# Minibinder variants against a stramenopile MORN repeat protein

An arginine stood out on the strand near the target's C-terminus, a charged side chain on an otherwise largely hydrophobic stretch. The target was a MORN repeat-containing protein from Stramenopiles, possibly a single domain of it, and the binder was a 93-residue minibinder.

Target sequence: MGKSKKEPEPEIEPEVEPEPEPEPEPEPVLQRGTGTFTFSDGSTYVGEWSELSPSPKIKSGQGTFKSGPESYTGTWENDMMNGQGTQTFATGATYTGSFENNLYSGEGIYTWPDKCTYEGGWKDSKMHGFGVYKDGEGVEFKGQFFNGKYNNGRAFVSLR

Starting binder sequence: QLEVINLEVELRLHDIPAEDALLQIDVRDEDGRRLEAVSAAVPKAAVEAGEDIEVNVRVRQEPGGHQLSARIVATLASGETVSKEIKRPRLAQ

Folding the sequences together gives this model.
């Protein structure tokens, strides 16, 4: 009667020193502070940072980054421009407004070196949604922008 | 599929003689190809009153459109002309 199911018998292992328990991994420690940093290329950061050990410090919070004539002053998150800020380019162009992961997003004002401006919506660093573009000759375009292009609206033009 | 750009142009006629005028708007692409042309009569009384002149321009363009320019010319009854060129807003960066 009955057929016993054959289970493989556990082999009696020779007595082996137990492997040491792995050391617990150190718990990450989040620290925050402010500082002045100069990088090897001569760029600088002055502002808030965070550090989740053992990873290096990253820009987080309010701060100013400068690289030659270029700069950004505003909110940082995870080493990225994120939140409100002002970016200045070597050409003299500026952007003031919302950033999302280094990209213009939400509302902002872009000023070209010749003082033309765009104030309005942004998506992925492109003019998007309702906005107002002013050129250097007093022409004003109000309306809808999509993928960086003016699609429709009203232009205000003065002859003379 | 063509893109349609609807543009209402509000013109302000500053410091020009109060005469009947003909407004002409000529829209071209970067290659100089005409995309649209419209005209509107402006009576002397509107010039005297300093009225803003509204002209509707509908432009059809291939998707991914290039820069556009519009030349606006007011030709007065005397033959004097006043003109301005405007360009579709440029891309950022």
């Amino acid at each position: 009667m009955g057929k016993s199911k054959k289970e493989p018998e556990p082999e009696i292992e020779p007595e082996v020193e137990p492997e040491p328990e792995p050391e617990p991994e150190p718990e990450p420690v989040l620290q925050r502070g402010t500082g002045t940093f100069t990088f090897s290329d001569g760029s600088t950061y002055v502002g808030e940072w965070s550090e989740l050990s053992p990873s290096p410090k990253i820009k987080s919070g309010q701060g100013t980054f400068k690289s030659g004539p270029e700069s950004y002053t505003g909110t940082w998150e995870n080493d990225m421009m994120n939140g409100q800020g002002t970016q200045t380019f070597a050409t003299g162009a500026t952007y003031t407004g919302s950033f999302e992961n280094n990209l213009y997003s939400g509302e902002g004002i872009y000023t070209w070196p010749d003082k033309c401006t765009y104030e309005g919506g942004w998506k992925d660093s492109k003019m998007h949604g309702f906005g107002v573009y002013k050129d250097g000759e007093g022409v004003e375009f109000k309306g809808q922008f999509f993928n960086g292009k003016y699609n429709n609206g009203r232009a205000f033009v003065s002859l003379r | 599929q063509l893109e349609v750009i609807n543009l209402e142009v509000e013109l302000r006629l500053h410091d020009i003689p109060a005469e009947d005028a003909l407004l002409q708007i000529d829209v071209r692409d970067e290659d100089g190809r005409r995309l649209e042309a419209v005209s509107a009569a402006v009576p002397k009384a509107a010039v005297e009153a300093g009225e803003d002149i509204e002209v509707n321009v509908r432009v059809r363009q291939e998707p991914g459109g290039h820069q556009l320019s519009a030349r606006i010319v007011a030709t007065l009854a005397s033959g004097e002309t006043v003109s301005k060129e405007i360009k579709r807003p440029r891309l950022a960066q």

That arginine, target R154, formed salt bridges with binder E8, E10 and E54. The binder's strand 1 paired with the target backbone from G153 to L159, strands 5 and 6 covered nearby hydrophobic side chains, and its C-terminal tail lay across an aromatic surface.

All structures and outcomes here were computed, and none was tested by experiment. Each mutant was made from and compared with the baseline, meaning the best design up to that point.

## 1. K87D

Binder K87, on strand 6, only grazed target F141. Given K87D, binding was expected to diminish, and the starting design remained the baseline. The mutant could not be placed reliably on the target. So slight a contact did not explain the loss, though aspartate reverses the charge and generally suits strands poorly.

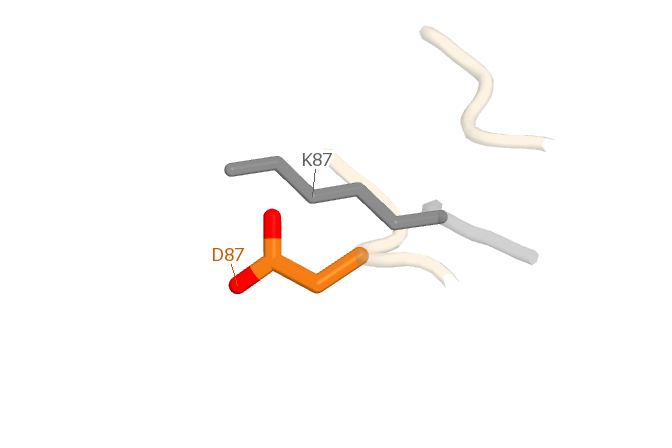
K87D, with the old side chain gray and the new one orange; target residues, blue in close-ups, were too distant to draw. In every panel, a dashed line is a polar contact in that particular model; the description keeps to bonds found in a majority of the models.

## 2. E85G

Binder E85, also on strand 6, made marginal contact with target E137. The E85G mutant was predicted to bind more weakly than the baseline and was dropped. No dependable bound arrangement emerged. Glycine's flexibility may have loosened a strand whose neighbouring residues, K84 and I86, both rested on the target.

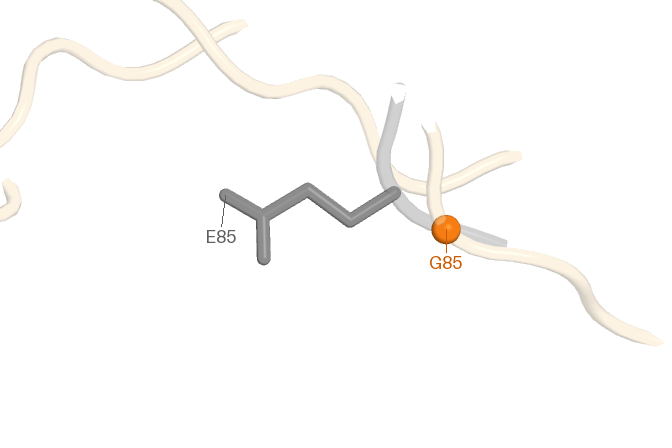
E85G, with no target residue near enough to show.

## 3. K84E

Binder K84, on strand 6, hydrogen-bonded to the backbone of target E137 and S158 and lay against V139 and V157. Relative to the baseline, K84E weakened the predicted interaction and was not kept. The mutant's placement was uncertain. Lysine can donate hydrogen bonds to backbone carbonyls, whereas glutamate cannot and would probably be repelled by target E137.

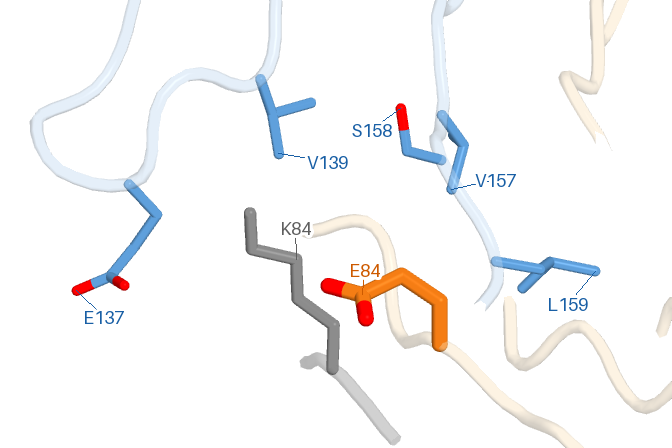
K84E beside target E137, V139, V157, S158 and L159.

## 4. P89A

Binder P89, in the tail, nestled among target Y133, F141, F145 and Y150. The computed affinity of P89A trailed that of the baseline, so proline stayed. The complex was too uncertain to read contacts from. Alanine probably filled less of this aromatic pocket and left the tail more flexible.

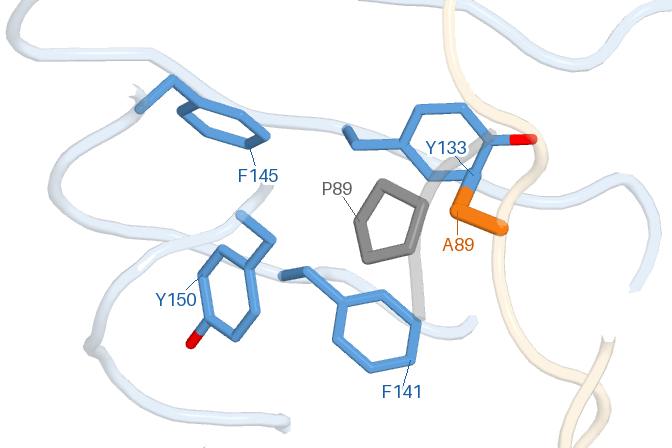
P89A among target Y133, F141, F145 and Y150.

## 5. K87T

K87T replaced the binder lysine at the fringe of target F141 with threonine. As far as predicted binding went, the mutation was detrimental, and the baseline stood. Again there was no trustworthy pose. Threonine favors strands, so the loss it shared with aspartate may reflect removal of lysine's positive charge or long side chain.

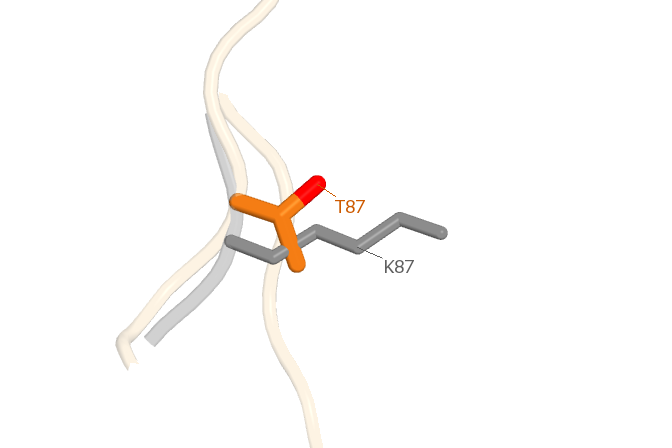
K87T, with no target residue within drawing distance.

## 6. E80R/K87L

On binder strand 6, E80 formed a salt bridge with target R160, while K87 brushed target F141. According to the prediction, E80R/K87L bound worse than the baseline, and neither mutation was retained. The binding geometry was unresolved. An arginine facing target R160 could have been repelled, but other replacements of binder K87 had already hurt alone, so the blame could not be divided.

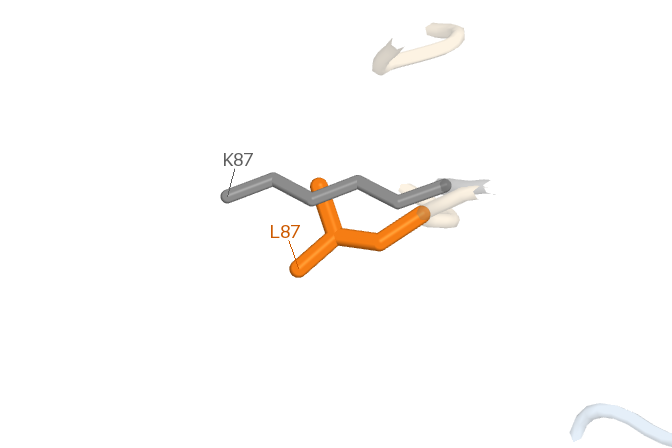
K87L from the double mutant, with no target residue close enough to appear.

## 7. E8I

Binder E8, on strand 1, made backbone hydrogen bonds with target G153 and A155, and both leaned on R154 and formed a salt bridge with it. Given E8I, binding was expected to improve greatly, and this mutant became the baseline.

I8 kept the backbone bonds and the packing against target R154 without the salt bridge. Binder H14 gained a backbone bond with target L159, while binder E10 stopped packing against R154. Isoleucine favors an extended backbone and may have steadied the strand pairing, while suiting the aliphatic stem of the arginine.

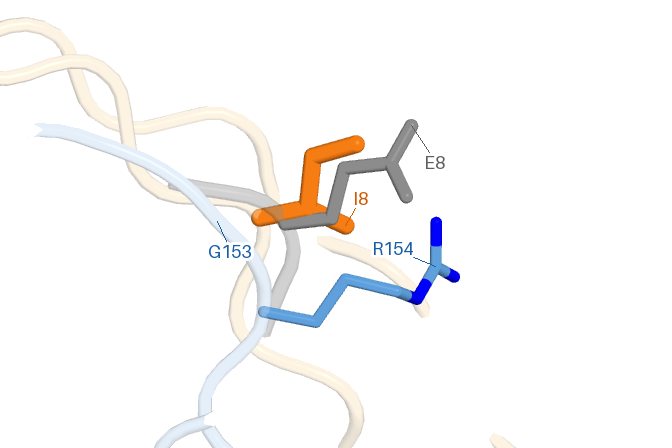
E8I beside target G153 and R154.

## 8. R88L

Binder R88, at the start of the tail, hydrogen-bonded to the backbone of target Y150. The R88L mutant's modelled binding was on par with the baseline's, and it was not adopted.

L88 settled against target F141. Binder E3, I5 and N6 gained contacts with target K149, Y150 and N152 respectively, while binder K84 lost its bond to target E137. The new contacts seemed to roughly repay the lost hydrogen bonds.

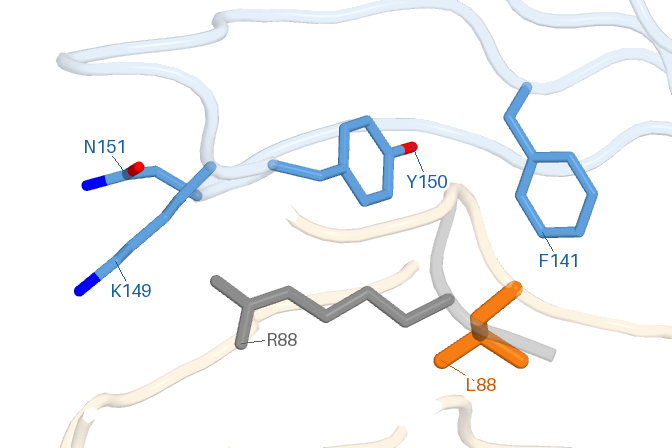
R88L with target F141, K149, Y150 and N151.

## 9. L13I

Binder L13, on strand 1, rested against target L159. Relative to the baseline, L13I made the predicted interaction neither stronger nor weaker, so leucine stayed.

I13 still met L159, but the strand pairing shifted. Binder I8 and E10 took over the backbone bonds that N6 had made with target N151 and G153, and binder V9 reached target Y150. This suggested that the strand could slide by two residues at little computed cost.

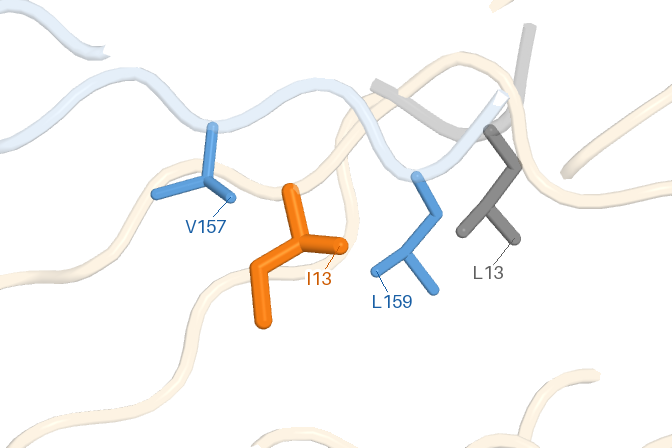
L13I near target V157 and L159, with the old binder laid onto the new pose.

## 10. L91E

Binder L91, in the tail, lay against target G148. The predicted affinity conferred by L91E exceeded that of the baseline, and E8I/L91E was carried forward. E91 lay along target K149 instead. A carboxylate probably suited the neighbourhood of this lysine better than a hydrophobic side chain did.

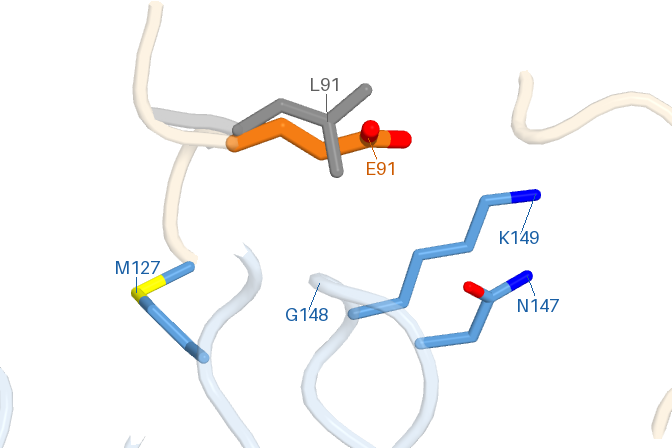
L91E with target M127, N147, G148 and K149.

## 11. L7F

Binder L7, on strand 1, touched target Y150, R154 and A155. For predicted binding, L7F was neutral, and the baseline was unchanged. F7 kept Y150 and A155 but not R154, and binder Q93 lost its packing against target Y110. The ring apparently fitted without adding useful contact.

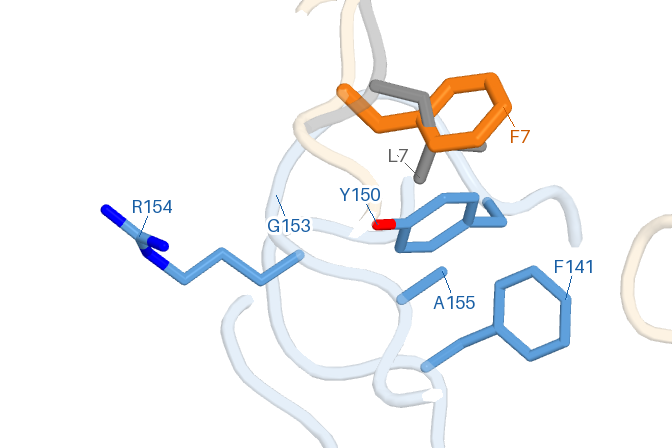
L7F with target F141, Y150, G153, R154 and A155.

## 12. S83V/K84L

On binder strand 6, S83 scarcely reached target L159, while K84 bonded to the backbone of target E137 and lay against V157. According to the prediction, S83V/K84L bound far worse than the baseline, and it was discarded.

V83 remained peripheral, and L84 met target L159 in place of the lysine's partners. New contacts from binder H14 and I16 to target R160 and L159 did not compensate. Loss of the lysine's amino group was a plausible cause, consistent with K84E, although neither of these mutations was tried alone.

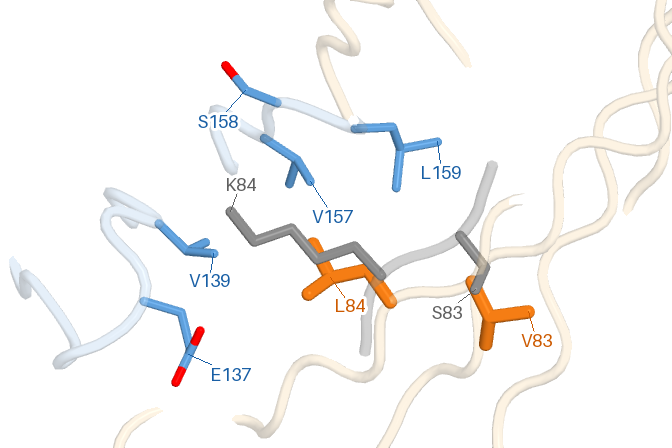
S83V/K84L with target E137, V139, V157, S158 and L159.

## 13. R88L

R88L was made again, now alongside E91, replacing the binder arginine that bonded to the backbone of target Y150. Given this mutation, binding was expected to improve, and the baseline became E8I/R88L/L91E.

L88 again met target F141, now joined there by binder L7. Binder E3 and I5 reached target K149 and Y150, while binder K84 lost its bond to target E137. Leucine may have completed a hydrophobic cluster linking the tail and strand 1. Only L91E distinguished this from mutant 8, so the benefit appeared to depend on that glutamate.

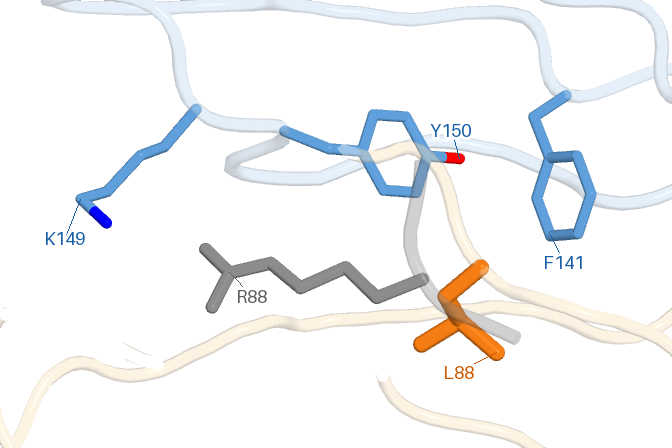
R88L with target F141, K149 and Y150.

## 14. R90Y/A92Y

In the tail, binder R90 lay against target W112 and C116, formed a salt bridge with D114 and hydrogen-bonded to Y133. Binder A92 fitted against target Y110 and W122. The R90Y/A92Y mutant's computed binding was far weaker than the baseline's, and it was set aside.

Y90 only skimmed target G148, and Y92 found no lasting contact. Binder E3, I5 and L7 also lost the contacts gained with R88L. Tyrosine probably could not replace arginine's charge or fit alanine's space, but the two effects were not separated.

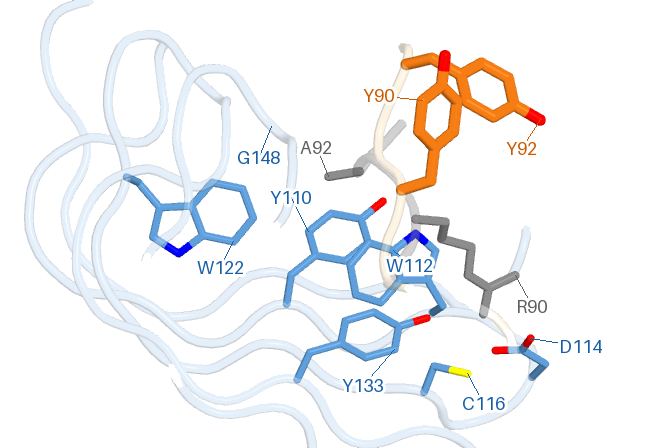
R90Y/A92Y with target Y110, W112, D114, C116, W122, Y133 and G148.

## 15. E3D/E91A

Binder E3, on strand 1, and E91, in the tail, both formed salt bridges with target K149, and E91 also made a backbone hydrogen bond to target W112. Relative to the baseline, E3D/E91A weakened the modelled interaction, so both glutamates stayed.

D3 had no steady partner, and A91 only brushed target M127 and G148. Binder A92 and Q93 lost contacts with target Y110. Shortening one acid and removing the other probably released K149 and loosened the tail, though each mutation's share was unknown.

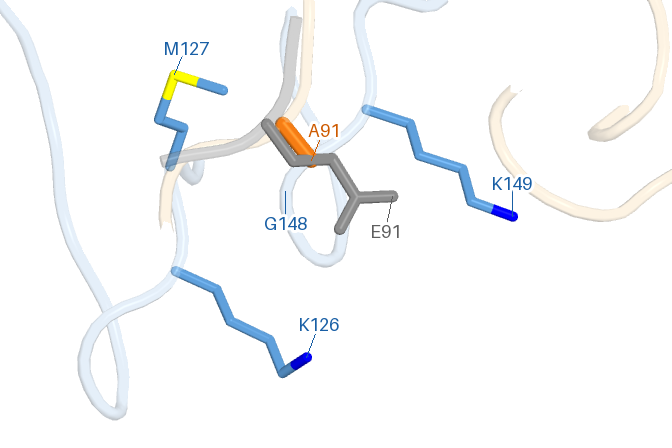
E91A from the double mutant, with target K126, M127, G148 and K149.

## 16. R12W/I72Q

Binder R12, on strand 1, paired with the backbone of target V157 and L159, while binder I72, on strand 5, packed against the same residues. The predicted affinity of R12W/I72Q fell far below that of the baseline, and it was not kept.

W12 leaned on target S158 and kept the bond to V157, but both it and binder H14 lost their bonds to target L159. Q72 hardly reached either hydrophobic residue. A polar amide on this patch, a bulky ring on the strand, or both may have frayed the end of the pairing.

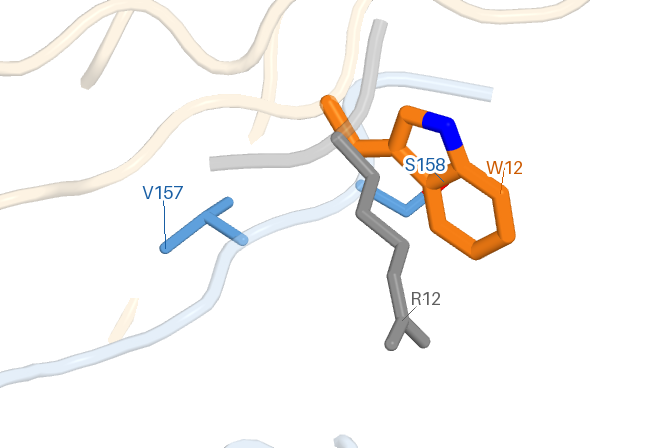
R12W from the double mutant, beside target V157 and S158.

## 17. I72W

I72W enlarged the binder side chain that covered target V157 and L159. As far as predicted binding went, it was severely detrimental, and isoleucine stayed. W72 still touched both residues, but binder I86 lost contact with target V157. The indole probably crowded a closely fitted patch, so hydrophobicity alone did not seem sufficient.

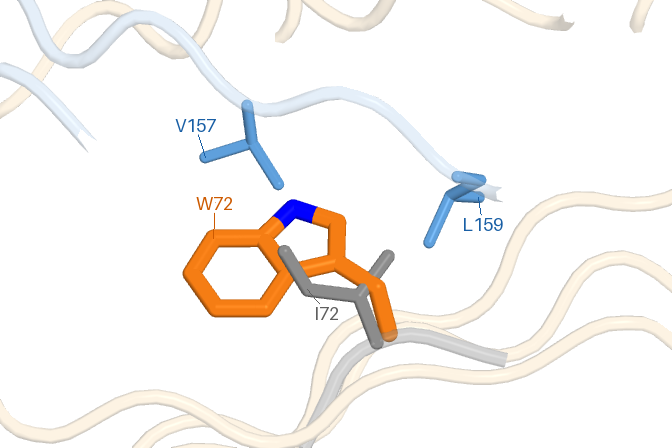
I72W against target V157 and L159.

## 18. L7F/D52P

Binder L7 now touched target F141, Y150, R154 and A155, while binder D52 sat in a loop with no persistent target contact. According to the prediction, L7F/D52P bound better than the baseline, and both mutations were kept.

F7 lay against target Y150, G153 and A155, and P52 remained off the interface. Proline may have stiffened its loop, or phenylalanine may have fitted better with binder L88 present. L7F had been neutral on an earlier baseline and D52P was never tried alone, so neither could take the credit.

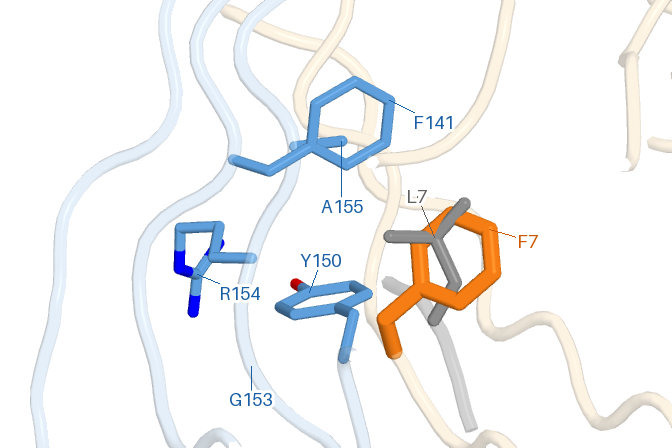
L7F from the double mutant, with target F141, Y150, G153, R154 and A155.

## The best design and what the target favored

The best design was L7F/E8I/D52P/R88L/L91E, predicted to bind far better than the start.

Final binder sequence: QLEVINFIVELRLHDIPAEDALLQIDVRDEDGRRLEAVSAAVPKAAVEAGEPIEVNVRVRQEPGGHQLSARIVATLASGETVSKEIKLPREAQ

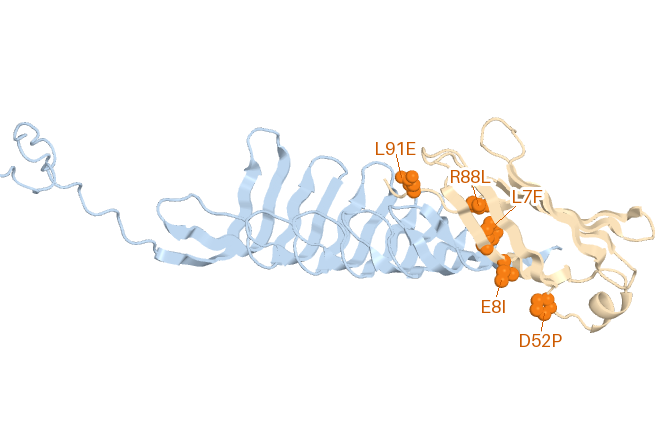
The whole final complex, with the target pale blue, the binder pale orange and side chains that differ from the start as orange spheres.

The predictions favored a binder strand paired along target N151 to L159 through binder positions 6, 8, 10, 12 and 14. Isoleucine was much preferred to glutamate at position 8, while binder E10 and E54 still supplied salt bridges to target R154. Beside the strand, binder L11, L13, I72, V82 and I86 covered target V157 and L159 with medium-sized aliphatic side chains. Position 13 also accepted isoleucine, and position 7 accepted leucine or phenylalanine.

In the binder's tail, the predictions favored P89 in the aromatic pocket and E91 near target K126 and K149, with L88 on target F141 once E91 was present. The best design also kept binder R90 against target W112 and D114, a small A92 against target Y110 and W122, and acidic E3 and E80 opposite target K149 and R160.

The predictions argued against replacing binder K84 or K87, putting glycine at 85, trimming P89 to alanine or enlarging I72 to tryptophan. R90Y/A92Y, R12W/I72Q and E3D/E91A were also disfavored, although they were assessed only as pairs.